Researcher: The target is a DUF2625 domain-containing protein from Eubacteriales: MKSEMLLKELNIKENVWFFKDTDNKIIEDFKNKYDMFKDKFFYDQFINSGGFIVDNWIRIYGCGILNVVEKNILYNKDNYVDILIGEDILGGLFALKNEYVYYYAPDSNEWENLEIYYTQFLNWILNSPDNVNKFYQYFRWNNWKKDCKNIKITEGILFYPLLQFEYDIEKRSKKVISIDELIRLNLRL

The starting binder is a nanobody, numbered sequentially along its chain: DVQLVESGGGLVQPGGSLRLSCAASGRTLSTFIMGWFRQAPGKAREFVVAISRGGRTKDAVSLEGRFTISRDNAKNTVYLQINSLRPEDTAVYYCASNDHYYLRYVSDPDMYDYWGQGTLVTVSS

Backbone model:
Amino acid sequence: MKSEMLLKELNIKENVWFFKDTDNKIIEDFKNKYDMFKDKFFYDQFINSGGFIVDNWIRIYGCGILNVVEKNILYNKDNYVDILIGEDILGGLFALKNEYVYYYAPDSNEWENLEIYYTQFLNWILNSPDNVNKFYQYFRWNNWKKDCKNIKITEGILFYPLLQFEYDIEKRSKKVISIDELIRLNLRL
Amino acid sequence: DVQLVESGGGLVQPGGSLRLSCAASGRTLSTFIMGWFRQAPGKAREFVVAISRGGRTKDAVSLEGRFTISRDNAKNTVYLQINSLRPEDTAVYYCASNDHYYLRYVSDPDMYDYWGQGTLVTVSS
């Protein structure tokens, strides 16, 4: 199992909420749809995990409660990316396209190539909190860690003014809504 | 830590060309976004051009494509090619670096962690 060391690490990290349980139907659907990736690290990880959440902010999908198959059916209908791999509480999306990690930015409403591979992305989100803070510099408010502790895995935060408008993050109003409603809003679905 | 040293500045005539260099030490530039900024006397520092890890570039639209960034990872060096020089291009030019992962914020000097000391370009008639 290529992902064994990662899964053991996820199980002990204090800032990670790891969902170990998988669903056999989701695994079967995933294998049928993504067989072309069967030798990739992320494939092995996804069939052996239900997903995980870092700092109550970034959610990485799997074959369980953070259902990768469902998210891709809903939000990758045109197959612009190869596979959606995660989301954040802003309703941004992470994906793989031609082996690179892409980010759908809720402030620009565009896919942006991060020019890193999946394993580099994992190391970044798990081991580089200062760089993650810089990535989210204009969208993380002073009290974000405390506020995000109460956000359910099915929820995200809608800001007003909307993130595409320049505004001080500390002065925006915030509303907890369904993550799926937020993703649909950002994708204009 | 990264240390950046610019060179290649000097006095040039309008319409001429100049190539600035930014040599890095301490870490390999291939993992960084690199940018060029400039500051004219009495003006705020302004964005010129940036290059991603993979070679994608973003430039300031007001500069009309006269400024081209390139990188040579083998020499750990970034270049700024300045063409069709004008008197208003007179400024101190700064190289900057950041391990940020995409080009969206590259025009904001606050996104760059490491800065060189600058090299003066003077364009005089």

How does it sit?

Modeller: All structures and binding effects here are computed, not measured. In CDR2, Ser52 and the backbones of Arg53 and Gly54 hydrogen-bond to target Glu115. In CDR3, His100, Tyr101 and Tyr102 cover a hydrophobic patch of target Leu114, Ile116, Trp124 and Phe135. Binder Arg104 pairs with target Asp107 and Glu112, and binder Asp113 with target Lys134. Binder Tyr105 and Asp108 meet target Tyr138.

Researcher: What does Arg104Leu do to the binder?

Modeller: It is expected to hurt. Leucine cannot form arginine's salt bridges to target Asp107 and Glu112, and no reliable pose emerges, suggesting that this acidic pair needs a partner.

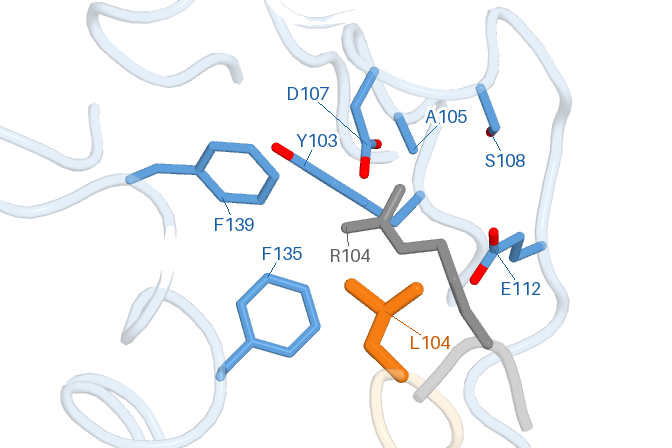
Arg104Leu near target Asp107 and Glu112, with the old side chain gray, the new one orange and target residues blue. Here and below, any dashes link polar atoms that lie close in one sampled model; a bond that most other predictions lack is treated as absent in the text.

Researcher: And Tyr101Ser/Tyr102Asp/Tyr105Gln?

Modeller: Predicted binding suffers, and the placement becomes uncertain. These tyrosines rest on the target's hydrophobic patch and Tyr138, which smaller polar groups probably cover poorly.

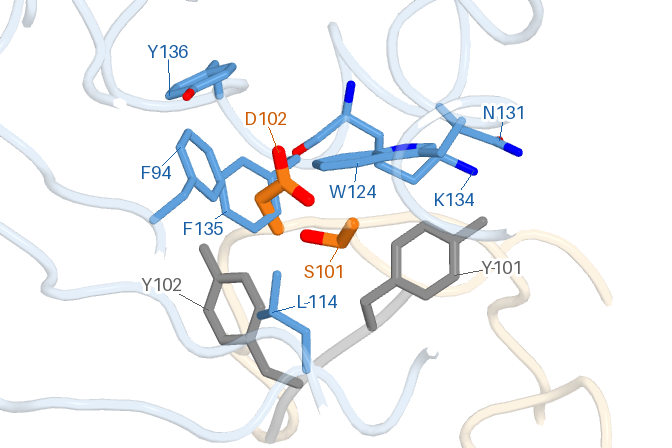
Tyr101Ser and Tyr102Asp overlaid on the parent pose, near target Leu114, Trp124 and Phe135.

Researcher: What about Ser52Asp/Arg104Glu?

Modeller: That pair is expected to hurt too. No dependable pose results, but repulsion is plausible: one new acid would face target Glu115, the other Asp107 and Glu112.

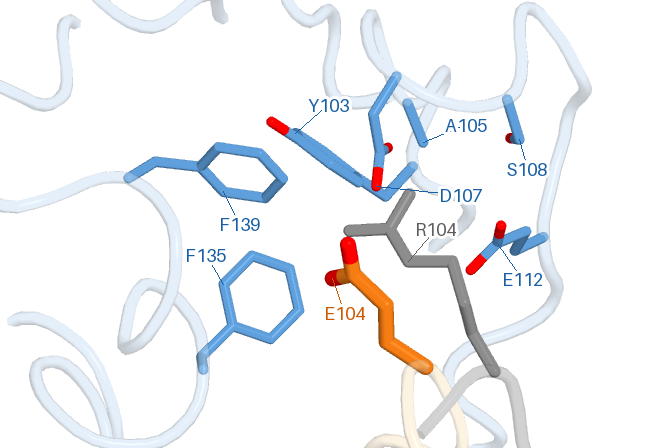
Arg104Glu overlaid on the parent pose, near target Asp107 and Glu112.

Researcher: How does Tyr102Lys/Arg104Lys fare?

Modeller: The forecast is weaker binding, with no settled pose. Lysine supplies positive charge, but lacks both tyrosine's ring against target Phe135 and arginine's broad hydrogen-bonding head. Either loss could matter.

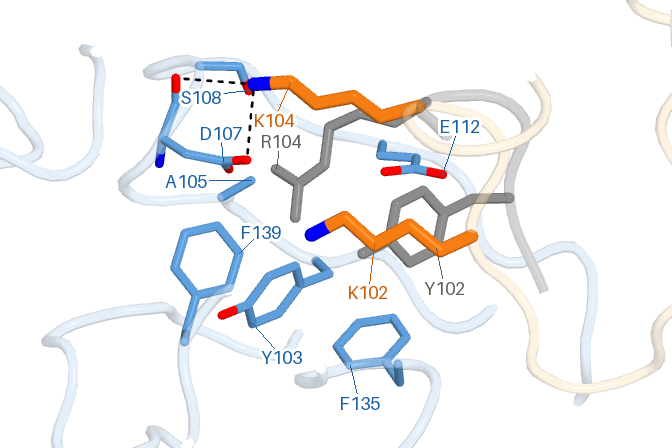
Tyr102Lys and Arg104Lys near target Asp107, Glu112 and Phe135.

Researcher: And Ser52Asn/Tyr101Pro/Arg104Lys?

Modeller: Expect this design to hurt binding. Its pose is unresolved, and the replacements could disturb contacts with target Glu115, Trp124 and the acidic pair, respectively. Proline may also distort CDR3.

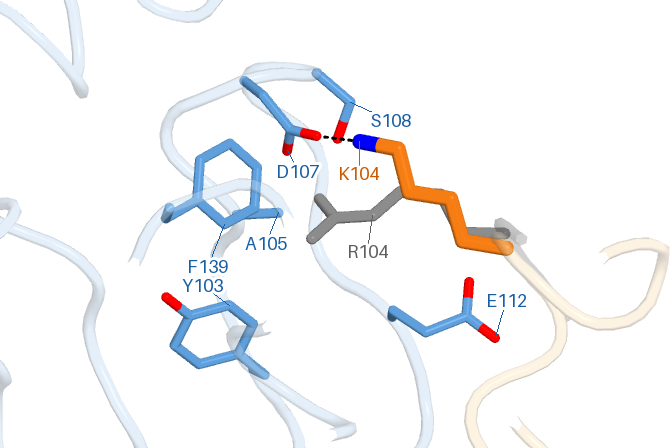
Arg104Lys near target Asp107 and Glu112.

Researcher: What happens with Asp108Arg?

Modeller: It is expected to help, and enters the parent sequence. Aspartate hydrogen-bonds to target Tyr138, whereas the longer arginine lies against that ring and forms a salt bridge with target Glu166. Binder Tyr102 and Leu103 also gain hydrogen bonds.

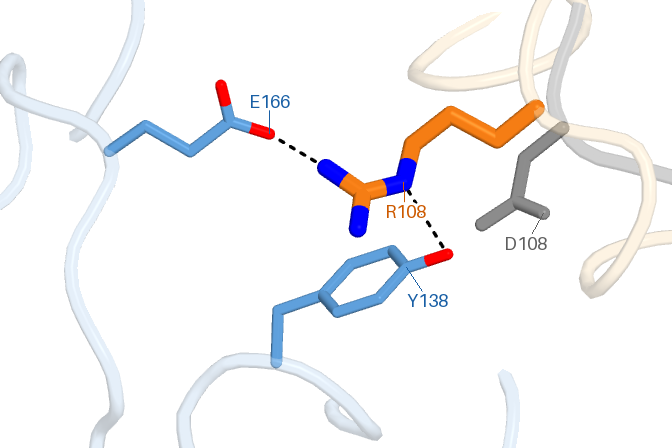
Asp108Arg near target Tyr138 and Glu166.

Researcher: From there, Ser52Asp/Gly54Arg?

Modeller: A large loss in binding is predicted, with no trustworthy pose. Both original residues hydrogen-bond to target Glu115. Aspartate may repel it, and arginine may crowd the spot where glycine fits.

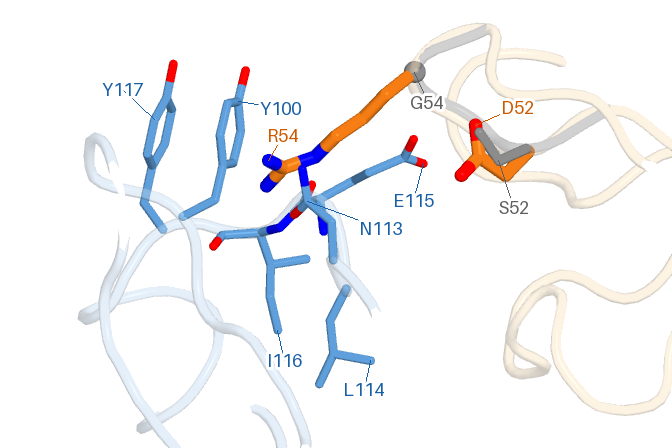
Ser52Asp and Gly54Arg overlaid on the parent pose, near target Glu115 and Ile116.

Researcher: What about Asp99Glu/Tyr102Arg?

Modeller: This is expected to help greatly, so both join the parent sequence. Glu99 hydrogen-bonds to target Asn131, which the shorter aspartate only grazes. Arg102 gives up tyrosine's contact with target Leu114 and its hydrogen bonds to the target backbone, but stays against Phe135 and forms salt bridges with Asp107 and Glu112. Arginine seems suited to this border between aromatic and acidic surfaces, though the two replacements' contributions cannot be separated.

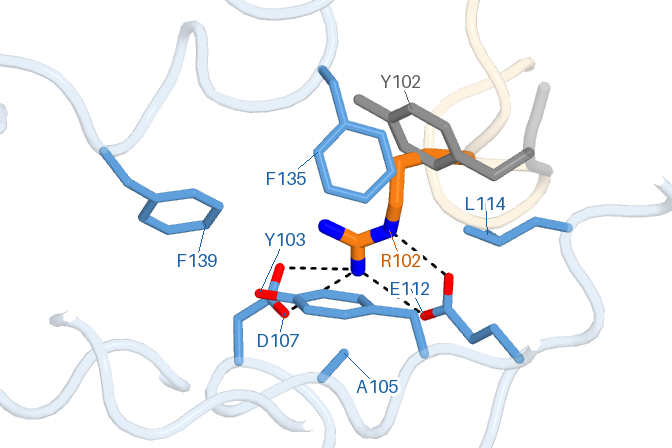
Tyr102Arg near target Asp107, Glu112 and Phe135.

Researcher: And Arg102Lys/Tyr105Leu/Arg108Lys?

Modeller: They are expected to hurt badly, and the binder finds no convincing placement. Leucine cannot make Tyr105's hydrogen bond to target Asp107, and lysines may lie less well than arginines against target Phe135 and Tyr138. Preserving charge appears insufficient here.

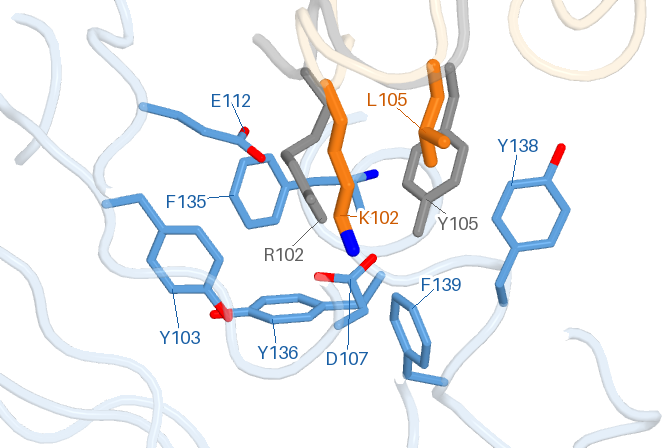
Arg102Lys and Tyr105Leu overlaid on the parent pose, near target Asp107, Phe135 and Tyr138.

Researcher: How about Tyr101Leu/Tyr105Asn?

Modeller: Predicted binding falls. Leu101 touches the same hydrophobic patch as tyrosine. Asn105 still meets target Tyr138 but loses Phe139 and the hydrogen bond to Asp107, making it the likelier cause.

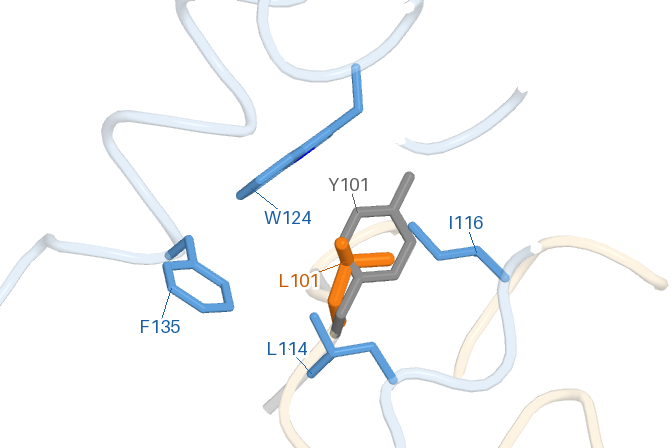
Tyr101Leu near target Leu114, Ile116, Trp124 and Phe135.

Researcher: What does Arg102Gln/Asp110Gln do?

Modeller: It is expected to hurt a great deal. Gln102 remains against target Phe135 but, being neutral, loses the salt bridges to Asp107 and Glu112. Gln110 keeps a hydrogen bond to target Tyr138, while this position's backbone bonds to Lys134 and Gln137 disappear. Both may contribute.

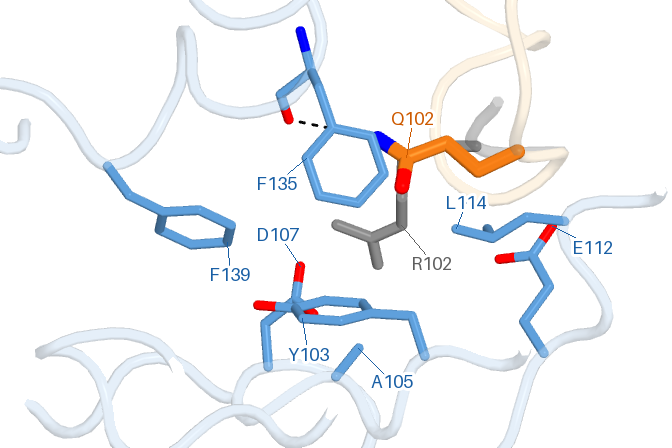
Arg102Gln near target Asp107, Glu112 and Phe135.

Researcher: And Leu29Ile/Tyr101Leu?

Modeller: The pair is expected to help, and is carried into the parent sequence. Position 29, in CDR1, makes no lasting target contact with either residue. Leu101 covers target Leu114, Ile116, Trp124 and Phe135 as tyrosine does, so a ring seems unnecessary. Binder His100 and Met111 gain hydrogen bonds to target Lys134, but which replacement drives the gain is unclear.

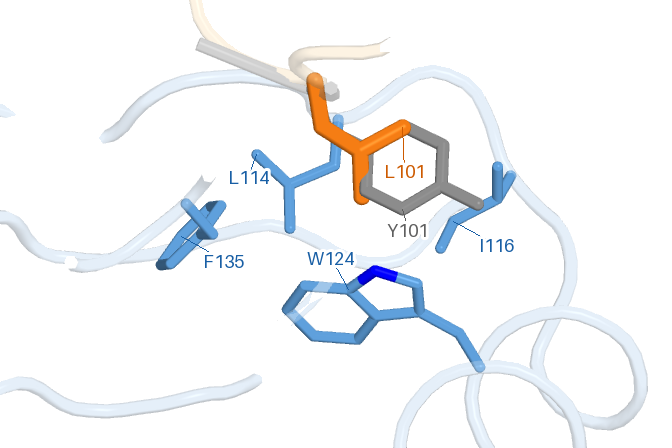
Tyr101Leu among target Leu114, Ile116, Trp124 and Phe135.

Researcher: What about Arg53Trp?

Modeller: It is expected to hurt. Tryptophan keeps arginine's contacts with target Glu115 and Ile116 and adds a hydrogen bond to the Leu114 backbone, so local contacts explain little. Losing positive charge near Glu115 may matter, as may binder Met111 losing its bond to target Lys134.

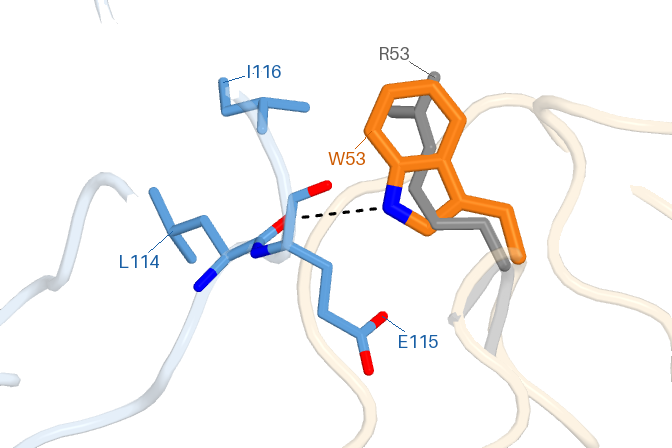
Arg53Trp near target Leu114, Glu115 and Ile116.

Researcher: And Arg104Tyr?

Modeller: It is expected to make little difference, and the parent sequence keeps arginine. Tyrosine loses the salt bridge to target Asp107 but still rests on Ser108, and its backbone bonds to Glu112. Since leucine here is predicted to hurt the starting design, perhaps Arg102 now satisfies the acidic pair, or tyrosine simply fits better.

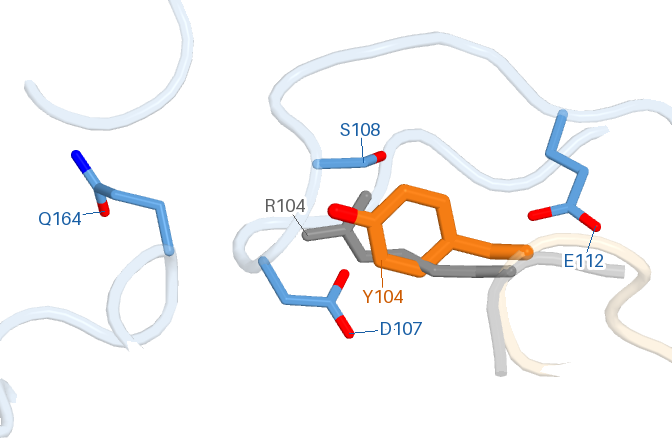
Arg104Tyr near target Asp107, Ser108 and Glu112.

Researcher: How does Leu101Trp/Asp110Tyr fare?

Modeller: The prediction is a steep drop in binding. Unlike leucine, Trp101 misses target Phe135, perhaps because it is too bulky to settle into the patch. Tyr110 trades aspartate's hydrogen bond to target Tyr138 for contact with Gln137.

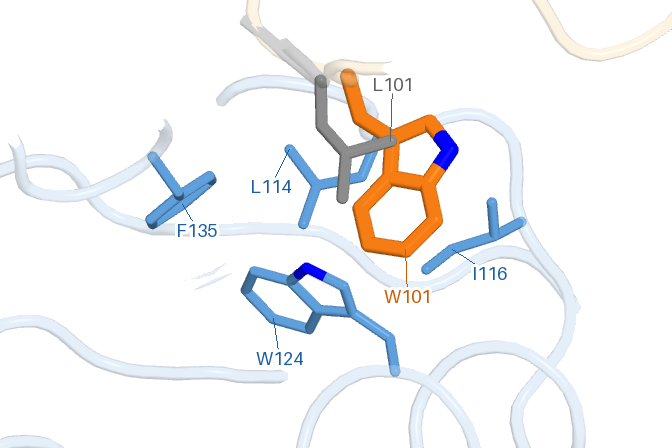
Leu101Trp near target Leu114, Ile116, Trp124 and Phe135.

Researcher: And Gly54Pro/Arg102Pro?

Modeller: Expect these to hurt severely; no credible pose remains. Proline lacks the backbone NH that glycine can offer target Glu115, and at 102 it removes the salt bridges to Asp107 and Glu112. It may also bend both loops out of shape.

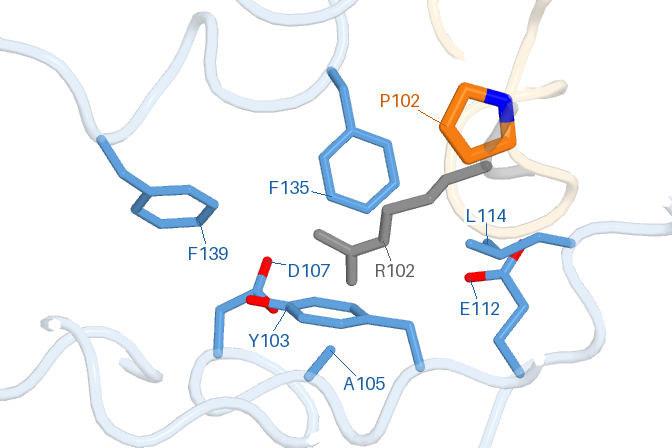
Arg102Pro near target Asp107, Glu112 and Phe135.

Researcher: What about His100Gly/Leu103Phe/Met111Ile?

Modeller: Together they are expected to help, and all are kept. Ile111 retains methionine's backbone bond to target Lys134 and adds packing against Tyr138. Gly100 gives up histidine's contacts with target Lys134 and Phe135, apart from a faint touch on Lys134. Phe103 only brushes target Glu112, where leucine has no steady contact. Better packing or a more relaxed loop could be responsible, but the contacts do not settle it.

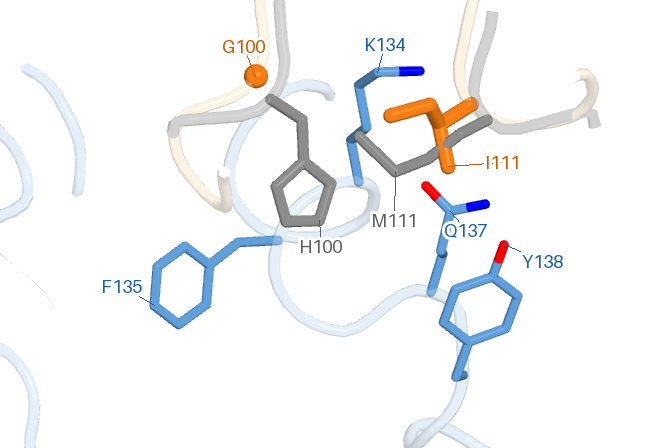
His100Gly and Met111Ile near target Lys134, Phe135 and Tyr138.

Researcher: Which design comes out best overall?

Modeller: The one carrying Leu29Ile/Asp99Glu/His100Gly/Tyr101Leu/Tyr102Arg/Leu103Phe/Asp108Arg/Met111Ile. It has a confidently modelled interface and is predicted to bind far better than the start: DVQLVESGGGLVQPGGSLRLSCAASGRTISTFIMGWFRQAPGKAREFVVAISRGGRTKDAVSLEGRFTISRDNAKNTVYLQINSLRPEDTAVYYCASNEGLRFRYVSRPDIYDYWGQGTLVTVSS

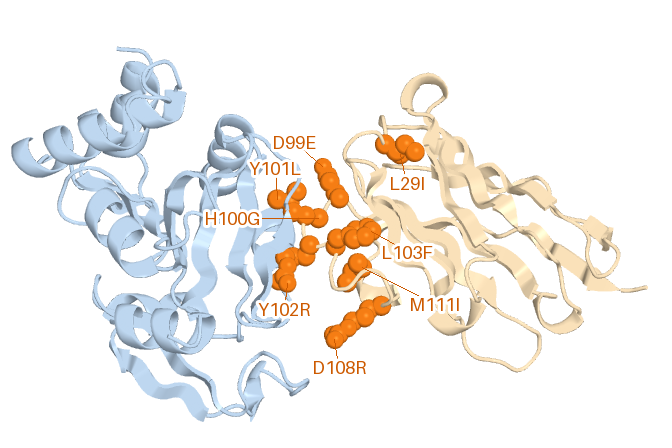
The final complex, with the target pale blue, the binder pale orange and side chains that differ from the start as orange spheres.

Researcher: So what does this target want from a binder?

Modeller: The predictions favor positive charge facing its acids, with well-fitted hydrophobic packing alongside. Arginine at binder 102 serves target Asp107, Glu112 and Phe135, and at 108 it serves Tyr138 and Glu166. With Arg102 present, position 104 accepts arginine or tyrosine. Leucine at 101 suits the patch around target Trp124. Binder Tyr105, Asp110 and Ile111 gather around target Tyr138, while binder Asp113 pairs with target Lys134. In CDR2, Ser52, Arg53 and Gly54 hold target Glu115.

The predictions disfavor tryptophan at 53 and, though only in combined replacements, acids facing target acids, lysines in place of the CDR3 arginines, prolines in the contact loops, tryptophan at 101 and loss of the ring at 105.